Shaping a nanobody against a bacterial GyrI-like protein

Our target is a bacterial GyrI-like domain-containing protein: MRFEVVMAEPRPMLYLTRTATMEPRDVEAIMGEAFGAIGAFLATSGVIPAGPPIAVYRDWDMKTGTMKIDLGFPVVSGDVPKASGGVHSGTTPAGKALKAVHHGPYRKLRDTYGALEAHMKQRGMPMSAMAWEVYVSDPDKTPEADLVTEVYMALP

Our starting binder is a nanobody, numbered sequentially along its chain: QVQLQESGGGLVQPGGSLRLSCAASGSTSFLNLRGWYRQTPGNQRELVATITSDGDTDYADSLKGRFTISRENAENTVYLQMNSLKPEDTAIYYCKYIRFYLPHGYDIYWGQGTQVTVSS

A model of the two together, with the target as the first chain:
């Protein structure tokens, strides 16, 4: 698996925030619900996404096994004021990050994160404060084996 | 896979002290929650103490002040210092390692247990 240090550029974003356990079934359920809700919000508000969907994972709590997830889409800056209710505005993650490209089913993402962690440990990199995923391929039009997901681990 | 090895158990008189060790090896993780549990025959395992990978500790209320959990990162080892031991502390002590796969899941690993016996 190939790893690359990149400099992520911030883009305007509309998103929902959820609290999840790190259980894969809970993450899957929350992502399905949240992306459904933000998709409906964008359609009603006349907002066309400016890029693929993004999930941002942050604020892990080891004692409870929970984290926060921001789920949404990059948007053009003119659509930022359309945020309302539970839909927040902000920016996509920015700064130095370790990137990997995950090929295949979402349920195997833990293998990609395991490989990222092993690489970081080997090179003396510190623990990330944030991770995010960009869902480059559309799961409605792409066989599960052919899915492409960009995975990013924030670096200081 | 994470491998756990407990040591430091044995026979001690009431009022005595023991120090348990749990060394971890294999595919350990940045984010982890480690701890000690104990079990007497016919009972559920009960929490003794936990420590996060960044050093945040928690204790069963009844054991606070007598037992101290600590970690040594260079040796990938957690310790349980047990002071003022009582016959009711007699149990098999198990170390636990929760390995978090950021952000997608976790695995739970247990040691094989070490016997602590406090003679009356």
């Amino acid at each position: 698996m190939r790893f690359e240090v990149v400099m992520a550029e911030p883009r305007p974003m509309l998103y929902l925030t959820r609290t999840a356990t790190m259980e894969p079934r809970d993450v899957e359920a929350i992502m399905g619900e949240a992306f459904g809700a933000i998709g409906a919000f964008l359609a009603t508000s006349g907002v066309i996404p400016a890029g693929p969907p993004i999930a941002v994972y942050r604020d892990w709590d080891m004692k409870t096994g929970t984290m926060k997830i921001d789920l949404g889409f990059p948007v053009v800056s003119g659509d930022v004021p359309k945020a309302s209710g539970g839909v927040h505005s902000g920016t996509t993650p920015a700064g130095k990050a370790l990137k990997a490209v995950h090929h295949g089913p979402y349920r195997k993402l833990r293998d990609t994160y395991g490989a990222l962690e092993a690489h970081m440990k080997q090179r003396g990199m510190p623990m990330s404060a944030m991770a995010w995923e960009v869902y480059v391929s559309d799961p409605d039009k792409t066989p599960e084996a052919d899915l492409v997901t960009e995975v990013y681990m924030a670096l200081p | 896979q994470v491998q756990l090895q407990e040591s430091g158990g044995g026979l001690v008189q009431p009022g005595g002290s023991l120090r348990l060790s749990c060394a971890a090896s294999g595919s350990t993780s940045f984010l982890n929650l480690r701890g000690w549990y104990r079990q007497t025959p016919g009972n559920q395992r009960e929490l003794v103490a936990t420590i996060t990978s960044d050093g945040d500790t928690d204790y069963a209320d009844s054991l606070k002040g007598r037992f101290t959990i600590s970690r040594e990162n260079a040796e990938n080892t957690v310790y349980l210092q047990m002071n003022s031991l009582k016959p009711e502390d007699t149990a098999i002590y198990y170390c636990k390692y929760i390995r978090f796969y950021l952000p997608h899941g976790y695995d739970i690993y247990w040691g094989q247990g070490t016997q602590v016996t406090v003679s009356s």

The site on the target includes a helical stretch carrying R110, Y113, E117 and K121, strand residues such as Y57 and E133, and loops bearing M22, W60, M62, K63 and M127. The nanobody's CDR1 lies against E117, K121 and M127, its CDR2 meets M62 and K63, and its CDR3 reaches toward Y57 and Y113. Every structure here, and every verdict on binding, comes from computation rather than measurement. We compare each variant with the current lead, initially the starting binder.

In the presence of L to E at position 31 and D to S at position 56, predicted binding appears unaffected. In CDR1, E31 keeps leucine's contacts with the target's M62 and M127 but loses W60. In CDR2, S56 trades a salt bridge to the target's K63 for a hydrogen bond. The pair is tolerated, but we keep neither replacement.

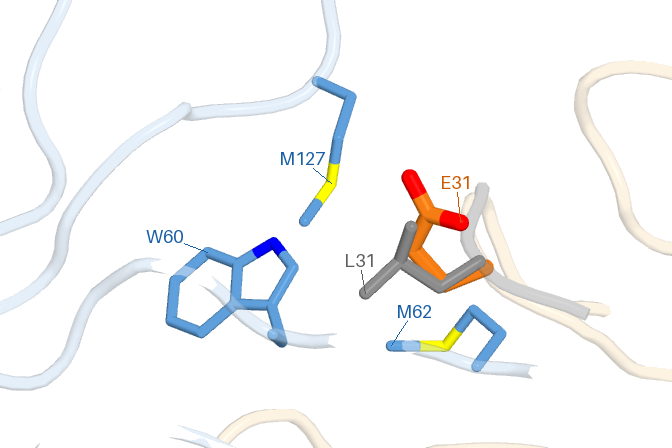
L to E at position 31, with the old side chain gray, the new one orange, and target residues W60, M62 and M127 blue. The close-ups each come from a single predicted structure, whose polar contacts are dashed; a bond that most other predictions lack is treated as absent in the text.

Let's talk about T to S at position 28. It is predicted to help binding, and becomes the current lead. This CDR1 threonine hydrogen-bonds to the target's K121, whereas serine only grazes it. Elsewhere, the binder's F30 gains contact with target P126 and its P103 backbone bonds to target W60, though some CDR3 packing is lost. Removing a methyl group may let the loops settle differently.

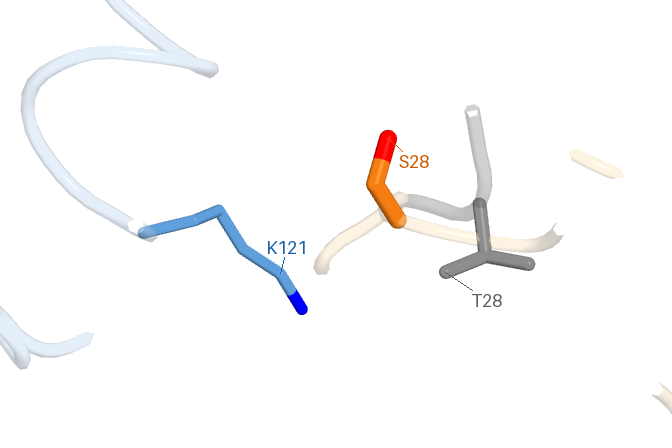
T to S at position 28, beside the target's K121.

Here's what L to K at position 33 does to this binder: it lowers predicted affinity. The CDR1 leucine only brushes the target's M62 and K63. Lysine adds a hydrogen bond to the K63 backbone, but the binder's T57 and P103 lose their backbone bonds to the target. A positive charge near another lysine may also be unwelcome. Leucine stays.

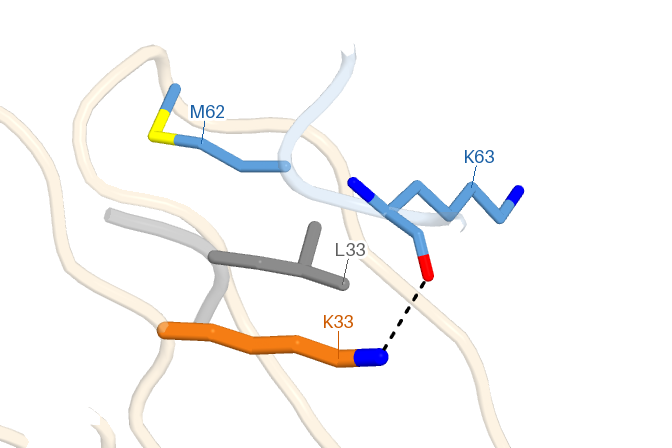
L to K at position 33, with the target's M62 and K63.

S to K at position 53 with D to Q at position 56, compared with the current lead, produces much looser predicted binding. In the lead's CDR2, S53 skims the target's M62 and D56 forms a salt bridge with K63. The variant has no reliable pose, so we cannot read its contacts. Making CDR2 more positive beside K63 could be the trouble, but we cannot separate the replacements, and both are dropped.

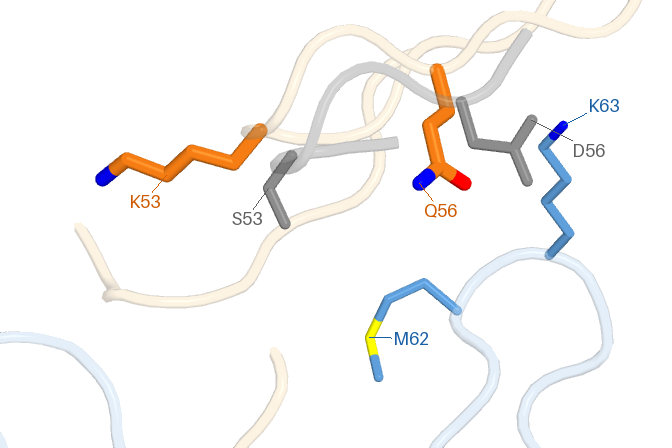
S to K at position 53 and D to Q at position 56, with the target's M62 and K63.

There is reason to expect that Y to V at position 106 makes binding neither stronger nor weaker. This CDR3 tyrosine rests on the target's M22 and E23 and hydrogen-bonds to E23. Valine keeps the packing without the bond, while the binder's Y101 gains contacts along the target helix. The hydroxyl seems dispensable, but the lead is unchanged.

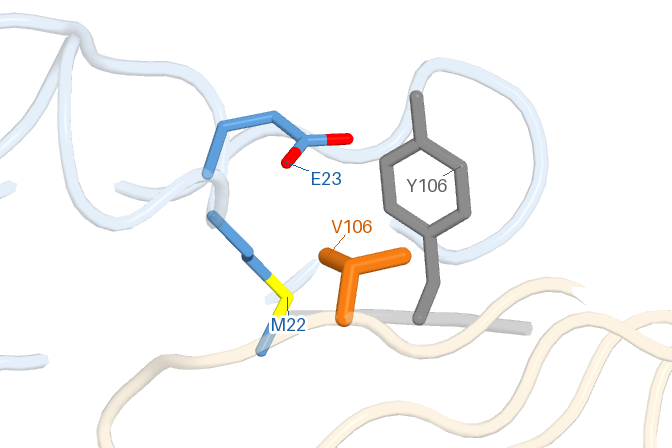
Y to V at binder position 106, against the target's M22 and E23.

After P to G at position 103, the binder is predicted to bind tighter, and we carry this forward. The CDR3 proline packs against the target's Y57 and Y113, with a backbone bond to W60. Glycine barely reaches V27, Y57 and M67. However, the binder's L102 now meets target Y57, and its Y101 regains target R110. Plausibly, a more flexible backbone lets these neighbours fit better.

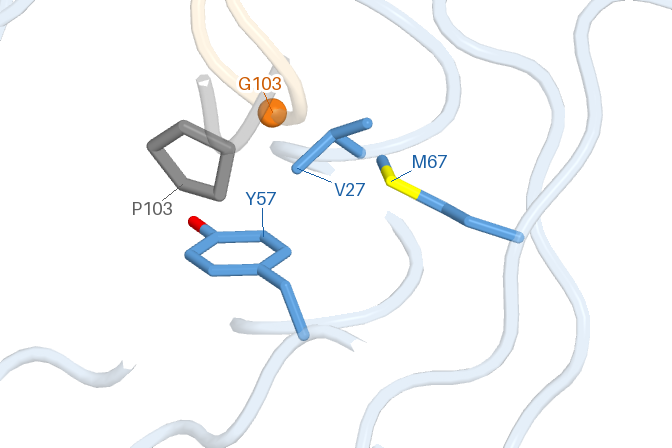
P to G at position 103, with the old binder laid onto the new pose, near the target's V27, Y57 and M67.

In the presence of H to D at position 104, predicted binding appears greatly diminished. The CDR3 histidine nestles against the target's L109, R110 and Y113 and hydrogen-bonds to E133. Aspartate forms a salt bridge with R110 but gives up those other partners. That bridge apparently cannot replace a ring that both packs and bonds, and a negative charge may sit poorly near E133. Histidine stays.

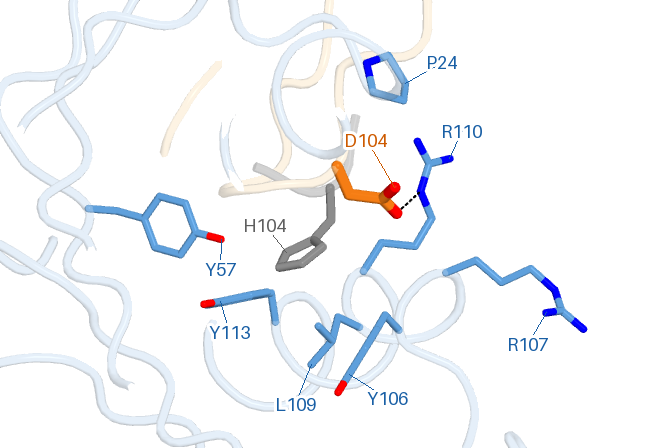
H to D at position 104, among target residues including Y57, L109, R110 and Y113.

Let's talk about S to L at position 29 with G to I at position 103. The pair is predicted to hurt binding badly, and is discarded. In the lead, the backbone of S29 in CDR1 bonds to the target's K121, and G103 sits lightly by V27, Y57 and M67. No dependable pose emerges for the variant. Both replacements add bulk, and either might disturb its loop.

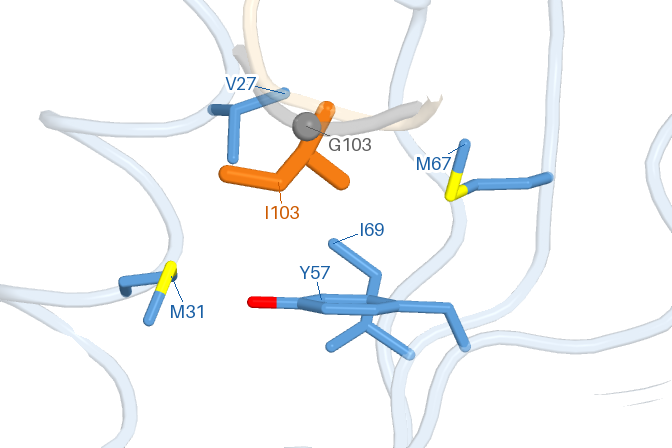
G to I at position 103, with target residues including V27, Y57, M67 and I69.

Here's what L to V at position 33 with R to H at position 99 does: it leaves predicted affinity about the same. Valine, like leucine, hardly touches the target's M62. In CDR3, histidine replaces arginine's salt bridge to target E117 with a hydrogen bond, and the binder's D56 also loses its bridge to K63. Neither bridge looks essential here. We stay with the current lead.

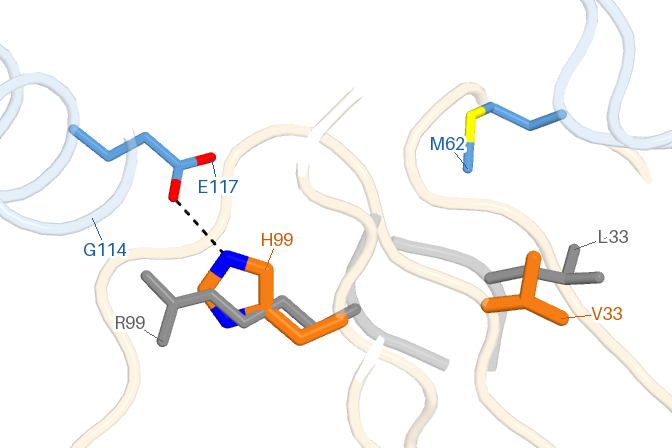
L to V at position 33 and R to H at position 99, with the target's M62, G114 and E117.

S to W at position 29 with G to I at position 103, set against the current lead, gives far looser predicted binding. Tryptophan lies on the target's E117, and serine's backbone bond to K121 is gone. Isoleucine packs against V27, Y57, M67 and I69, where glycine made only glancing contact. The extra packing may come at the cost of loop strain. Both variants with I103 fare badly, but both also alter position 29, so the blame is unresolved. We keep neither replacement.

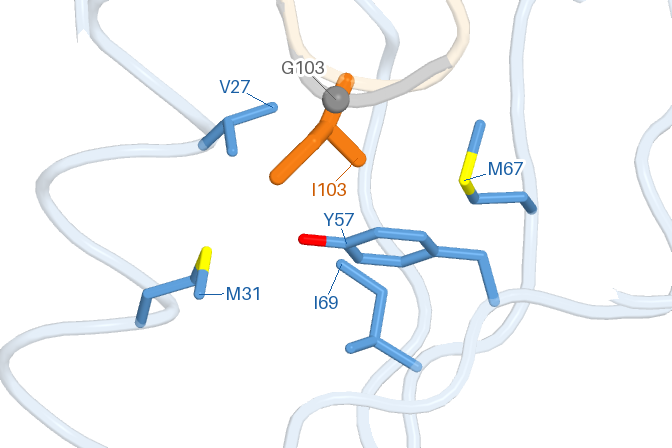
G to I at position 103, surrounded by the target's V27, M31, Y57, M67 and I69.

There is reason to expect that N to I at position 32 with H to V at position 104 makes binding much weaker. N32 in CDR1 scarcely meets the target's M62, while H104 engages L109, R110, Y113 and E133. The variant yields no trustworthy pose and is set aside. Valine cannot make histidine's side-chain hydrogen bond, which fits the aspartate result, although I32 may contribute too.

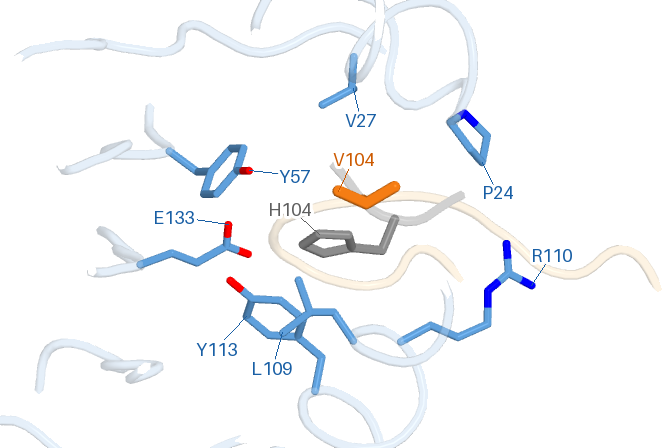
H to V at position 104, with target residues including L109, R110, Y113 and E133.

After S to Y at position 29 and F to Q at position 30, the binder is expected to bind more loosely, so the lead stands. Tyrosine only skims the target's G114 and E117, without the backbone bond to K121. F30 in CDR1 spreads across the target's E117, M120, K121, P126 and M127. Glutamine adds hydrogen bonds to the backbone of M125 and M127, but packs only against M127. This largely nonpolar patch probably prefers the ring, though Y29 could share the cost.

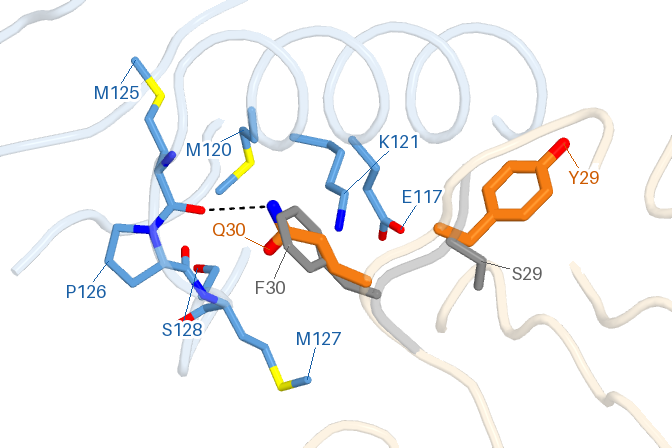
S to Y at position 29 and F to Q at position 30, with target residues including E117, M120, K121 and M127.

In the presence of L to M at position 33 and R to M at position 34, predicted binding appears enhanced, and this becomes the current lead. M33 remains at the fringe of the target's M62 and K63, and neither residue at position 34 makes steady target contact. The binder's D54 gains packing on M62, while its D56 comes near the like-charged target D61. These contacts do not really explain the gain, and neither methionine can take sole credit.

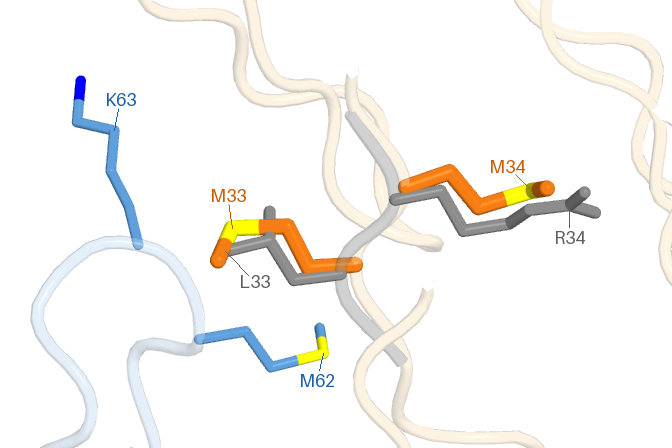
L to M at position 33 and R to M at position 34, with the target's M62 and K63.

Let's talk about M to P at position 33. It is predicted to hurt binding severely. Proline presses on the target's M62, which methionine only brushed, but the binder's S28, L31 and D54 lose packing on target K121, M127 and M62, respectively. Proline restricts the backbone and lacks an amide hydrogen, so it may distort CDR1. Methionine stays.

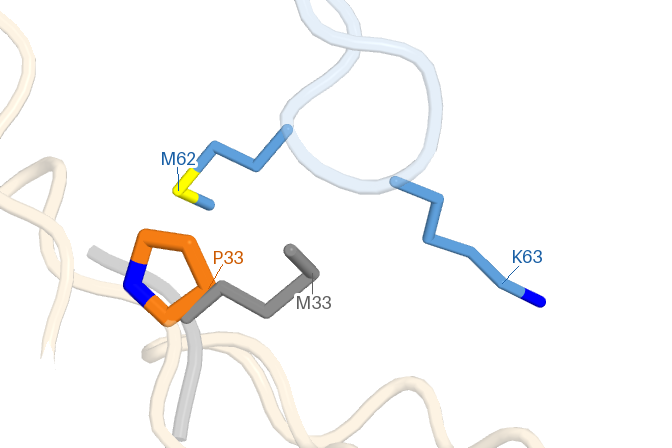
M to P at position 33, beside the target's M62 and K63.

Here's what S to T at position 28 with F to V at position 100 does: it reduces predicted affinity, and we keep neither. Threonine restores hydrogen bonds to the target's K121, where serine packed against A118 and K121. In CDR3, valine barely reaches the target's M22 and M62, which phenylalanine covered, and the binder's L102 loses target Y57. Losing the ring may matter, but threonine already fared worse than serine in an earlier background.

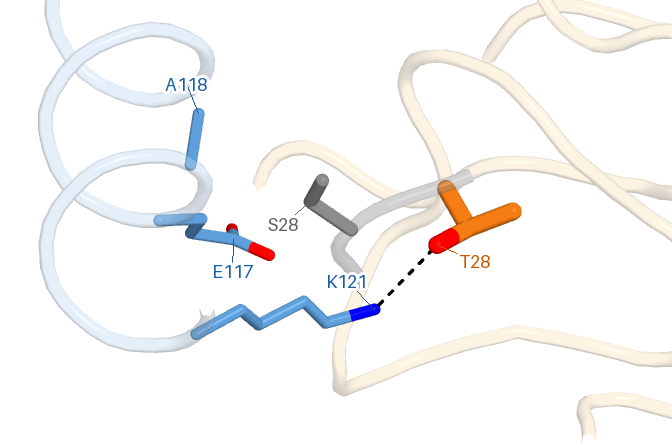
S to T at position 28, with the target's E117, A118 and K121.

G to W at position 105, compared with the current lead, produces much looser predicted binding. This CDR3 glycine lightly touches the target's M22, P24 and R110. Tryptophan packs on P24, R107 and R110, and neighbouring binder residues gain contacts, yet the binder's F30 loses its backbone bond to target E117 and D54 leaves M62. The large ring may shift the whole binder, so glycine stays.

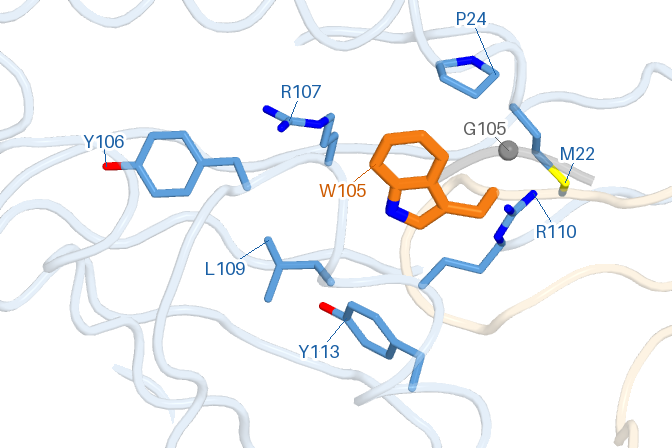
G to W at position 105, among target residues including M22, P24, R107 and R110.

The best design overall carries T to S at position 28, L to M at position 33, R to M at position 34 and P to G at position 103. It is predicted to bind far better than the start, with a confidently modelled interface. Its sequence is: QVQLQESGGGLVQPGGSLRLSCAASGSSSFLNMMGWYRQTPGNQRELVATITSDGDTDYADSLKGRFTISRENAENTVYLQMNSLKPEDTAIYYCKYIRFYLGHGYDIYWGQGTQVTVSS

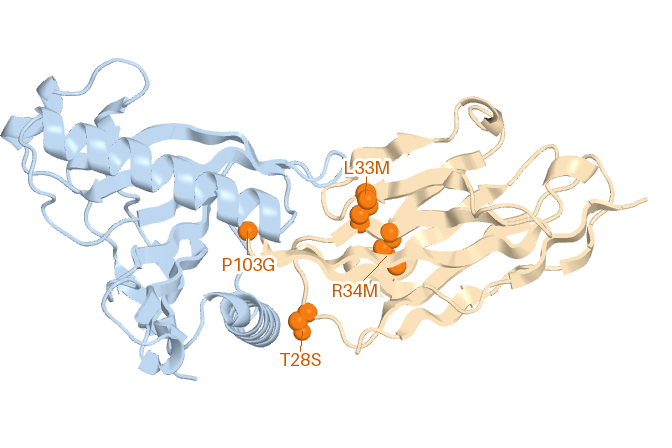
The whole final complex, with the target pale blue, the binder pale orange, and side chains that differ from the start as orange spheres.

So what does this target want? In CDR3, the predictions favor histidine at binder position 104, packed against the target's L109, R110 and Y113 and bonded to Y57 and E133, with glycine on either side. Binder L102 adds nonpolar contact with target Y57, W60 and Y113, and binder D107 pairs with target R110, though neither was varied. Aromatic rings seem suited to binder position 30, over target M120 and M127, and position 100, against M22 and M62, although those were changed only in pairs.

In CDR1, the predictions favor serines at positions 28 and 29, beside the target's K121, and the methionine pair at 33 and 34. Binder positions 31, 56, 99 and 106 look more forgiving. The predictions discourage lysine or proline at 33, aspartate at 104, tryptophan at 105 and, less certainly, bulk at 29 or 103 and a more positive CDR2. On this target, a new contact seems worthwhile only if the surrounding loops keep their fit.